Engineer: The target is an XRE family transcriptional regulator from Chloroflexota.

Target sequence: MKITAYVSGALTGGDEIELLKHFYERIAETCKSAGIDAYVPHLVSDPIGNPNMTPEEVYDLDRRQVLDSNLLVAYVGYPSLGVGQEIEIARENNIPVVMLMENDRRISRMARGNPAVVAEIHFTDQDDALHQLSHWLKEWKA

Starting nanobody, numbered sequentially: QVQLVESGGGLVQVGGSLRLSCVVSGSDFSISIIGWYRQAPGKRREMVADITNRGSIKYAGSVKGRFTISRDNAKKTSYLQMNNVKPEDTGVYYCRLVFNDQYWGQGTQVTVSS

Backbone model:
Amino acid sequence: MKITAYVSGALTGGDEIELLKHFYERIAETCKSAGIDAYVPHLVSDPIGNPNMTPEEVYDLDRRQVLDSNLLVAYVGYPSLGVGQEIEIARENNIPVVMLMENDRRISRMARGNPAVVAEIHFTDQDDALHQLSHWLKEWKA
Amino acid sequence: QVQLVESGGGLVQVGGSLRLSCVVSGSDFSISIIGWYRQAPGKRREMVADITNRGSIKYAGSVKGRFTISRDNAKKTSYLQMNNVKPEDTGVYYCRLVFNDQYWGQGTQVTVSS
Repeated sequence: MKITAYVSGALTGGDEIELLKHFYERIAETCKSAGIDAYVPHLVSDPIGNPNMTPEEVYDLDRRQVLDSNLLVAYVGYPSLGVGQEIEIARENNIPVVMLMENDRRISRMARGNPAVVAEIHFTDQDDALHQLSHWLKEWKA
Repeated sequence: QVQLVESGGGLVQVGGSLRLSCVVSGSDFSISIIGWYRQAPGKRREMVADITNRGSIKYAGSVKGRFTISRDNAKKTSYLQMNNVKPEDTGVYYCRLVFNDQYWGQGTQVTVSS
């Protein structure tokens, strides 16, 4: 049986979002190296082929992708309503969540207290985050 | 390269049946959502049905009870069984495969005649 993950993270905001999109792709590469195929929502947006998905289409696709996954890997260091919704969809469907956040970042207690959260990874930089995630994934699969 | 090839379209009488097939090559079909969309002349492409790798199915309200989507992961194929077809089912039917990338077939024409 193939194990899949959903990479959850903020996709709206200022210029920092582009750096975060690259981080989400690196998270997916880390999952792939651990034998886990990871869905990355922003890759489905194609400004040339299909530039305008409606909000209803985005919600339906992303919800279905969360439901189809075995693990939610959530970057929560940048606030996002979408990430919060995805964590709750995961909880409703018994999908474990691993949270990634910077060491000095204050994160909503409503999110951190969600029973689906099985681990928190507090990191100094992206390389540290991916190293810790790689380690955690190997143990989680074992 | 990923290719999606629809087949099975054609002319069908009102109330009749037609089975569409979509054969996929060059992808990890087993983890993707496979779906069927249609486009009538002058209208937007609309979702008809999709099915996830774990078997969760969604239908458009206009086809629920009449159409059945299925998938065969071993053959990398999705089927759309169209029963009790109506004139409003006329259009070009496209299959779509999505995980991190989104792929569309070229489409197959379905024409419902009286």

Analyst: All structures and outcomes here are model predictions, untested by experiment.

Engineer: The first step mutates the binder from I to Y at position 31 and T to I at position 52. I31 in CDR1 rests against target K2, T4 and D37; T52 in CDR2 against R64 and D68. Keep, cut, or indifferent?

Analyst: Cut; predicted binding worsens greatly. No reliable binding arrangement emerges. Both replacements are bulkier, so crowding is plausible at either site.

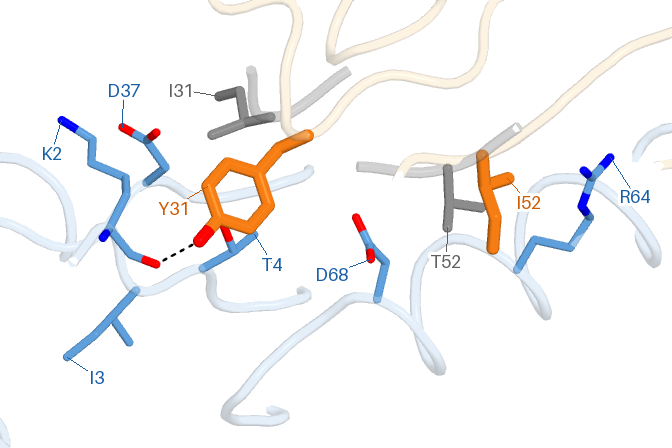
Mutations I to Y at position 31 and T to I at position 52 near target K2, D37 and D68, with old side chains gray, new ones orange and target residues blue. Throughout, dashed lines are the polar contacts of just the one model drawn; the text follows the consensus of the predictions, so the two can differ.

Engineer: Are D to Y at position 50 and N to R at position 53 expected to enhance or reduce affinity? In CDR2, D50 salt-bridges target R64 near the like-charged D60, and N53 grazes D68.

Analyst: Expected to reduce it sharply. The complex becomes uncertain. Tyrosine cannot form that salt bridge, which may explain the loss.

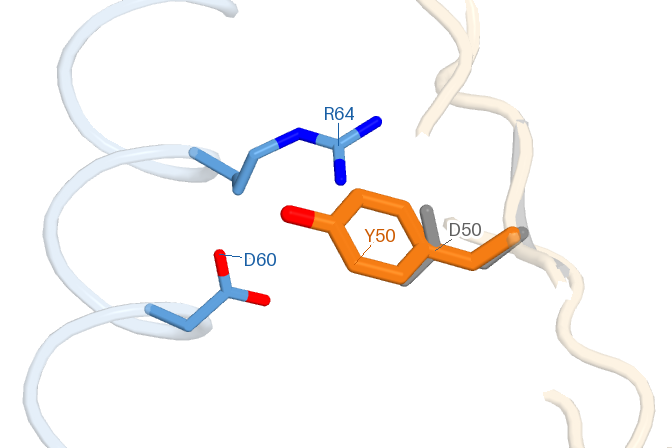
D to Y at position 50, overlaid on the parent's pose, with target D60 and R64.

Engineer: Evaluate D to Q at position 28 with R to H at position 54. D28 pairs with target K2 and lies near D37; R54 leans on and hydrogen-bonds to D68.

Analyst: Predicted affinity decreases steeply. The binder has no convincing placement. Both mutations remove a charge opposite to its target partner's, and either could matter.

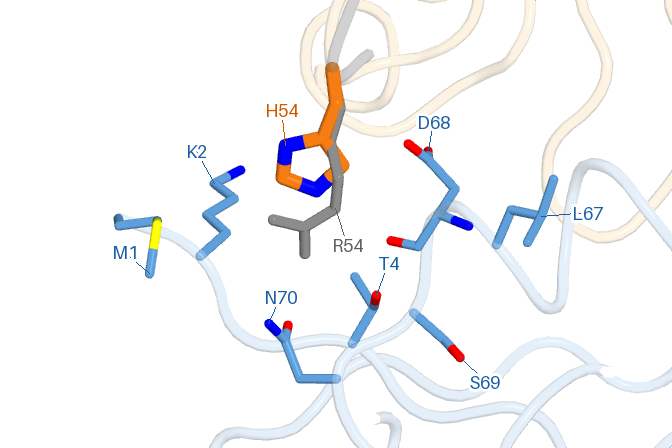
R to H at position 54, overlaid on the parent's pose, near target D68 and N70.

Engineer: How does S to T at position 56 plus V to F at position 98 compare with the parent? S56 hydrogen-bonds through its backbone to target R64; V98 in CDR3 nestles against V44 and L61.

Analyst: It falls far short in predicted affinity. Its docking is unresolved, but the ring may overfill a hydrophobic spot that suits valine.

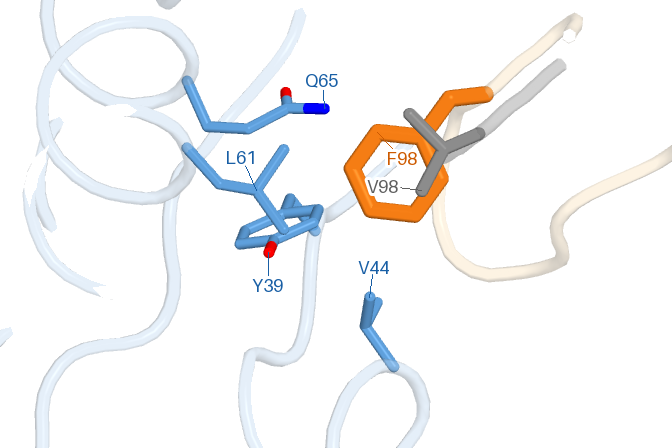
V to F at position 98 among target Y39, V44, L61 and Q65.

Engineer: Is binding lower or higher after T to S at position 52 and N to R at position 53? T52 contacts target R64 and D68, which N53 only brushes.

Analyst: Higher, by prediction, so this becomes the parent. S52 hydrogen-bonds to target D68. R53 lies against M1, T4 and D68, hydrogen-bonding to T4 and the K2 and D68 backbones, while binder I33 loses its packing on Q65. The new polar network probably helps. Since R53 is accommodated here, tyrosine at 50 looks the likelier problem in step two.

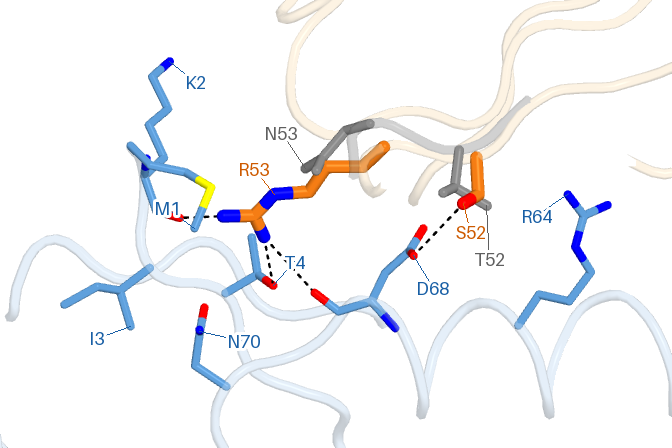
T to S at position 52 and N to R at position 53 near target K2, T4 and D68.

Engineer: Give me a call on R to F at position 53 with N to Y at position 100. R53 holds that network; N100 hydrogen-bonds to the target's A38 and V40 backbone and touches Y39, V40 and L43.

Analyst: Cut; modelled binding is much weaker. No dependable complex appears. Rings likely cannot reproduce the hydrogen bonds of either original side chain.

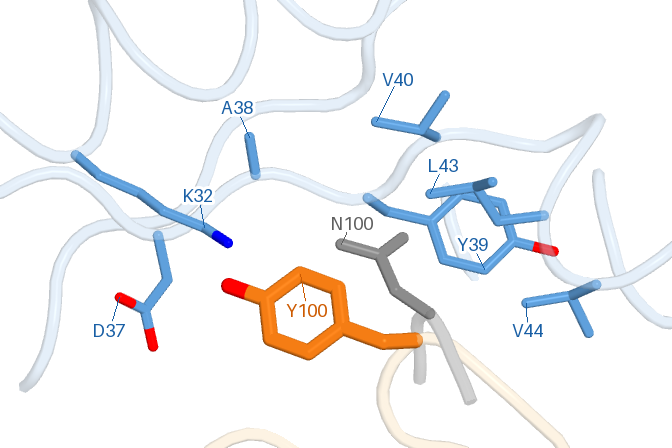
N to Y at position 100 beside target A38, Y39, V40 and L43.

Engineer: Should R to M at position 53 and F to G at position 99 enhance or reduce affinity? R53 bonds to target K2, T4 and D68; F99 covers D37, A38 and Y39.

Analyst: A large reduction is expected. The binder's position is unclear. Methionine lacks arginine's polar tip and glycine removes a whole ring, so both could contribute.

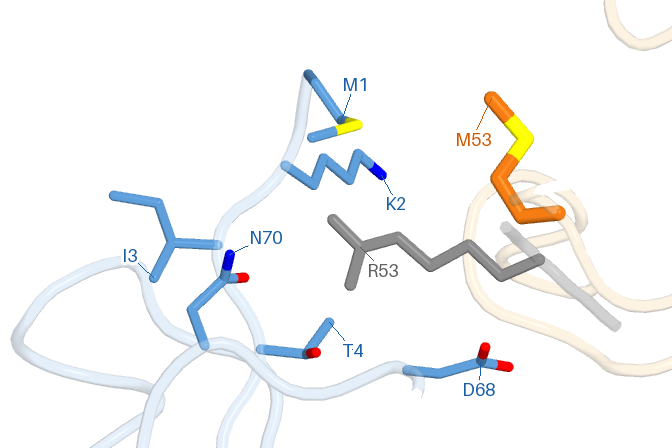
R to M at position 53, overlaid on the parent's pose, near target T4 and D68.

Engineer: Evaluate I to S at position 31 with R to Q at position 53. I31 touches target K2, T4 and D37, and R53 spans M1 to D68.

Analyst: Computed affinity decreases. S31 contacts only target D37, gaining a hydrogen bond, and Q53 keeps just the bond to T4. The shorter side chains seem to give up more than they gain.

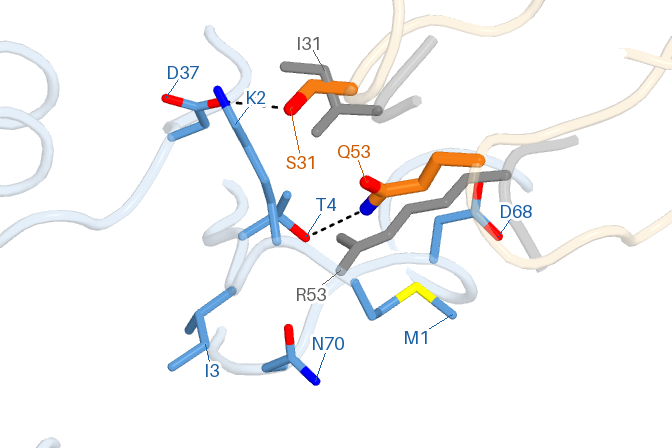
I to S at position 31 and R to Q at position 53 near target T4, D37 and D68.

Engineer: How does I to K at position 31 plus K to Y at position 58 compare with the parent? I31 sits by target K2, T4 and D37; K58 in CDR2 salt-bridges D60.

Analyst: It is predicted to fall well short. With no trustworthy structure, I can only suspect repulsion from target K2 or the missing bridge to D60.

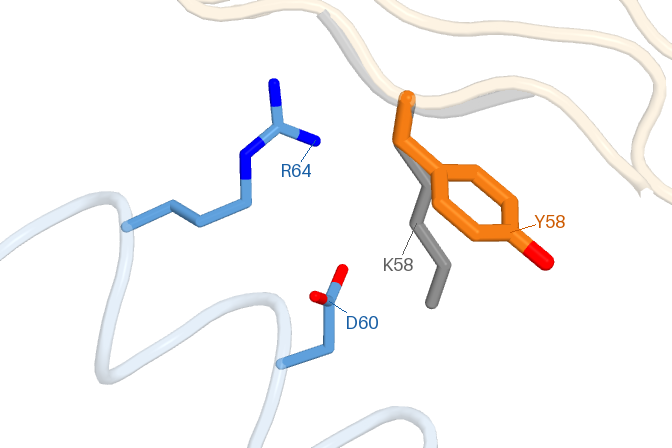
K to Y at position 58, overlaid on the parent's pose, with target D60 and R64.

Engineer: Is binding lower or higher after I to L at position 31 and F to W at position 99? I31 meets target K2, T4 and D37; F99 meets D37, A38 and Y39.

Analyst: Predicted to be higher, and both carry forward. L31 touches only target D37, while W99 keeps all three partners, perhaps covering them more fully. Binder R53 gains a hydrogen bond to Q65 and loses two involving backbone, and D28 no longer sits close to the like-charged D37. Neither mutation can take sole credit.

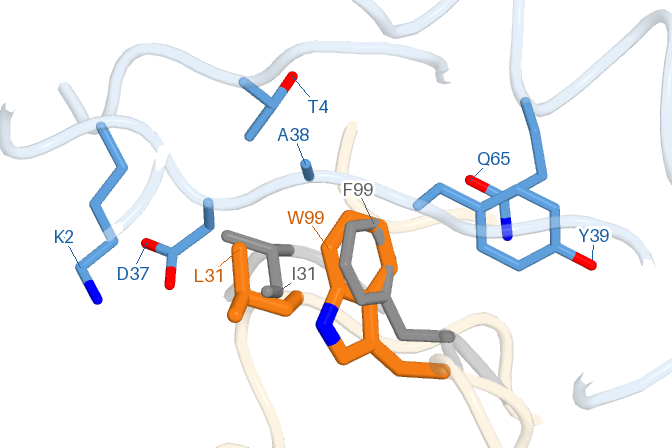
I to L at position 31 and F to W at position 99 near target D37, A38 and Y39.

Engineer: Keep or cut R to H at position 54 with N to D at position 100? R54 rests on target D68; N100 bonds to the A38 and V40 backbone.

Analyst: Cut; predicted binding worsens severely. H54 stays on target D68 and bonds to its backbone, but D100 loses its hydrogen bonds and merely skims L43 and V44. Unlike asparagine, aspartate has no side-chain donor for backbone carbonyls, making it the likelier cause.

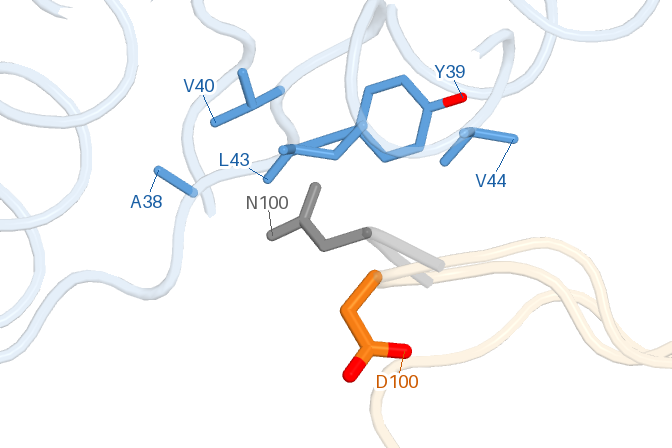
N to D at position 100 beside target A38, V40, L43 and V44.

Engineer: Are L to M at position 31 and S to Y at position 52 enhancing or reducing? L31 contacts target D37, and S52 hydrogen-bonds to D68.

Analyst: Expected to be strongly reducing. No credible arrangement results. Tyrosine may be too large for serine's space.

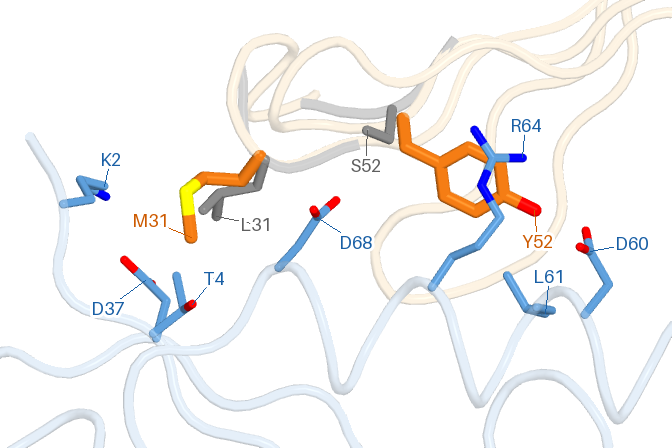
L to M at position 31 and S to Y at position 52, overlaid on the parent's pose, near target D37, R64 and D68.

Engineer: Evaluate S to A at position 52 with N to Y at position 100. S52 bonds to target D68, and N100 to the A38 and V40 backbone.

Analyst: Modelled affinity drops heavily. The binding geometry is indeterminate. Alanine lacks the hydroxyl, but Y100 also appeared in an earlier poor variant, so blame remains unclear.

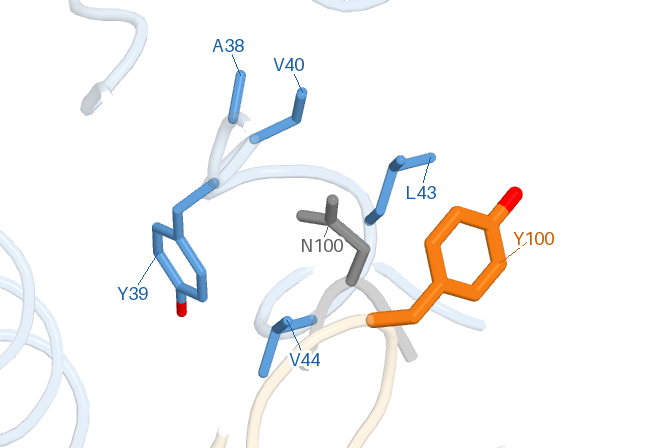
N to Y at position 100 near target A38, Y39, V40 and V44.

Engineer: How does I to Q at position 51 plus S to L at position 56 compare with the parent? In CDR2, I51 hardly reaches target R64, to which the S56 backbone bonds.

Analyst: It falls short in predicted affinity. Q51 stays peripheral, and L56 keeps the bond while adding packing on target R64. Binder N100 loses packing on V40, but the contacts offer no clear explanation.

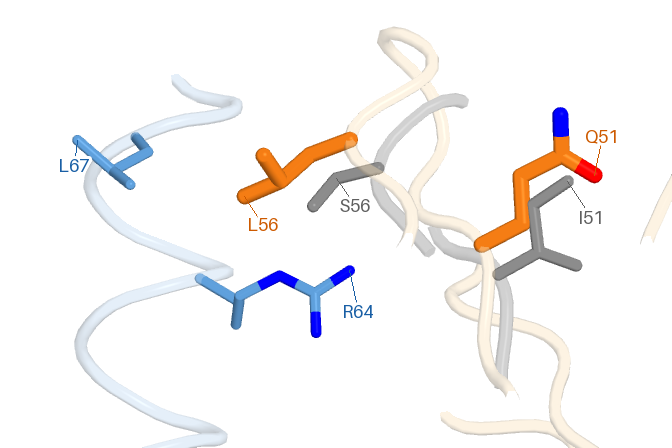
I to Q at position 51 and S to L at position 56 with target R64 and L67.

Engineer: Is binding lower or higher after I to W at position 33 and D to E at position 50? I33 in CDR1 grazes target L61 and Q65; D50 bridges to R64 near D60.

Analyst: Much lower, as modelled. W33 presses on target L61 and E50 keeps the bridge, though binder K58 loses packing on D60. That hardly explains so large a drop; added bulk may strain the fit.

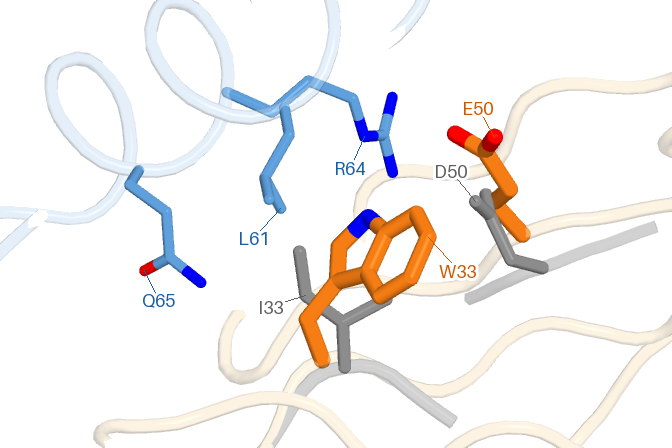
I to W at position 33 and D to E at position 50 with target L61, R64 and Q65.

Engineer: Give me a call on D to G at position 101 and Q to M at position 102. In CDR3, D101 only skims target L43 and V44, and Q102 brushes N50.

Analyst: Keep; predicted binding improves, making this the parent. G101 remains marginal, while M102 settles against target V44 and M53. That hydrophobic contact plausibly helps, as might removing a charge beside nonpolar residues.

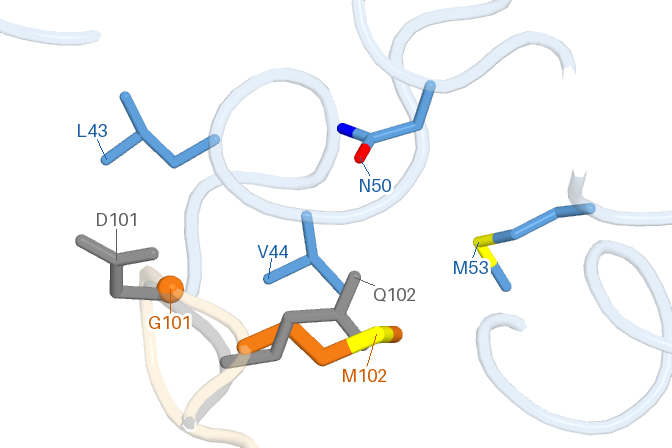
D to G at position 101 and Q to M at position 102 with target L43, V44, N50 and M53.

Engineer: Should I to M at position 33 and K to D at position 58 enhance or reduce affinity? I33 lightly touches target L61, R64 and Q65; K58 lies against D60 and R64, salt-bridging D60.

Analyst: Expected to do neither, so the parent stays. M33 fits against target L61 and R64, and D58 bridges to R64 instead of D60. The exchanges may balance.

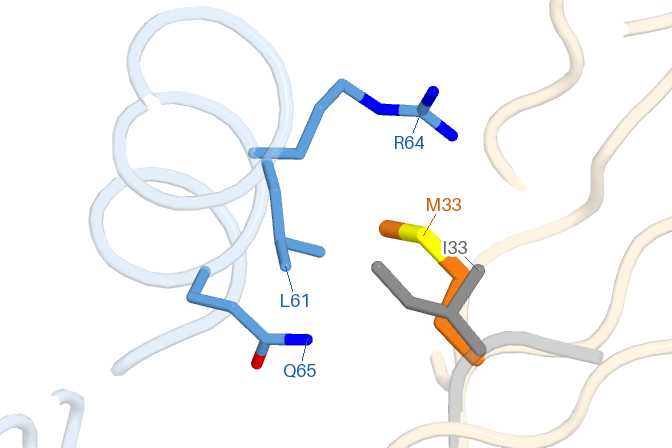
I to M at position 33 with target L61, R64 and Q65.

Engineer: Which design is best overall?

Analyst: The one carrying L31, S52, R53, W99, G101 and M102. Its modelled interface is confident, and its predicted binding far exceeds the starting nanobody's.

Its sequence: QVQLVESGGGLVQVGGSLRLSCVVSGSDFSLSIIGWYRQAPGKRREMVADISRRGSIKYAGSVKGRFTISRDNAKKTSYLQMNNVKPEDTGVYYCRLVWNGMYWGQGTQVTVSS

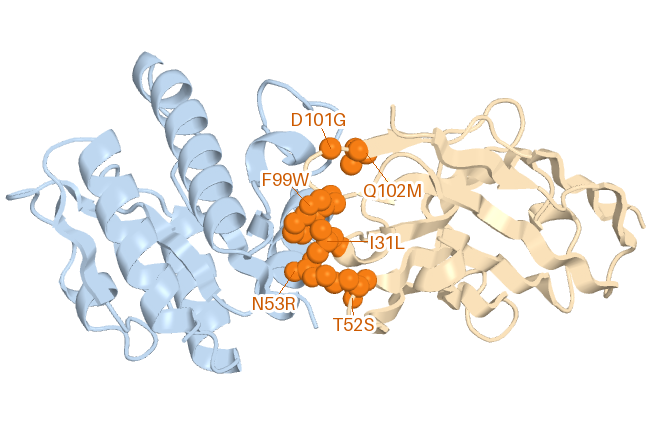
The final complex, with the target pale blue, the binder pale orange and side chains differing from the start as orange spheres.

Engineer: What does this target want from a binder?

Analyst: The predictions favor a polar CDR2: a small hydroxyl at 52 and arginines at 53 and 54 around target D68, with R53 also reaching T4 and Q65. Binder D50 pairs with target R64, and D28 with K2. Position 58 can apparently bridge to either D60 or R64.

In CDR3, they favor valine at 98 against target V44 and L61, a large aromatic at 99 over D37 to Y39, asparagine at 100 for the A38 and V40 backbone, and methionine at 102, beside G101, against V44 and M53. Leucine suits position 31, by target K2 and D37.

They argue against large rings at binder positions 31, 33, 50, 52, 98 and 100, aspartate at 100, and replacing R53. Because every step pairs two mutations, these individual preferences remain inferences.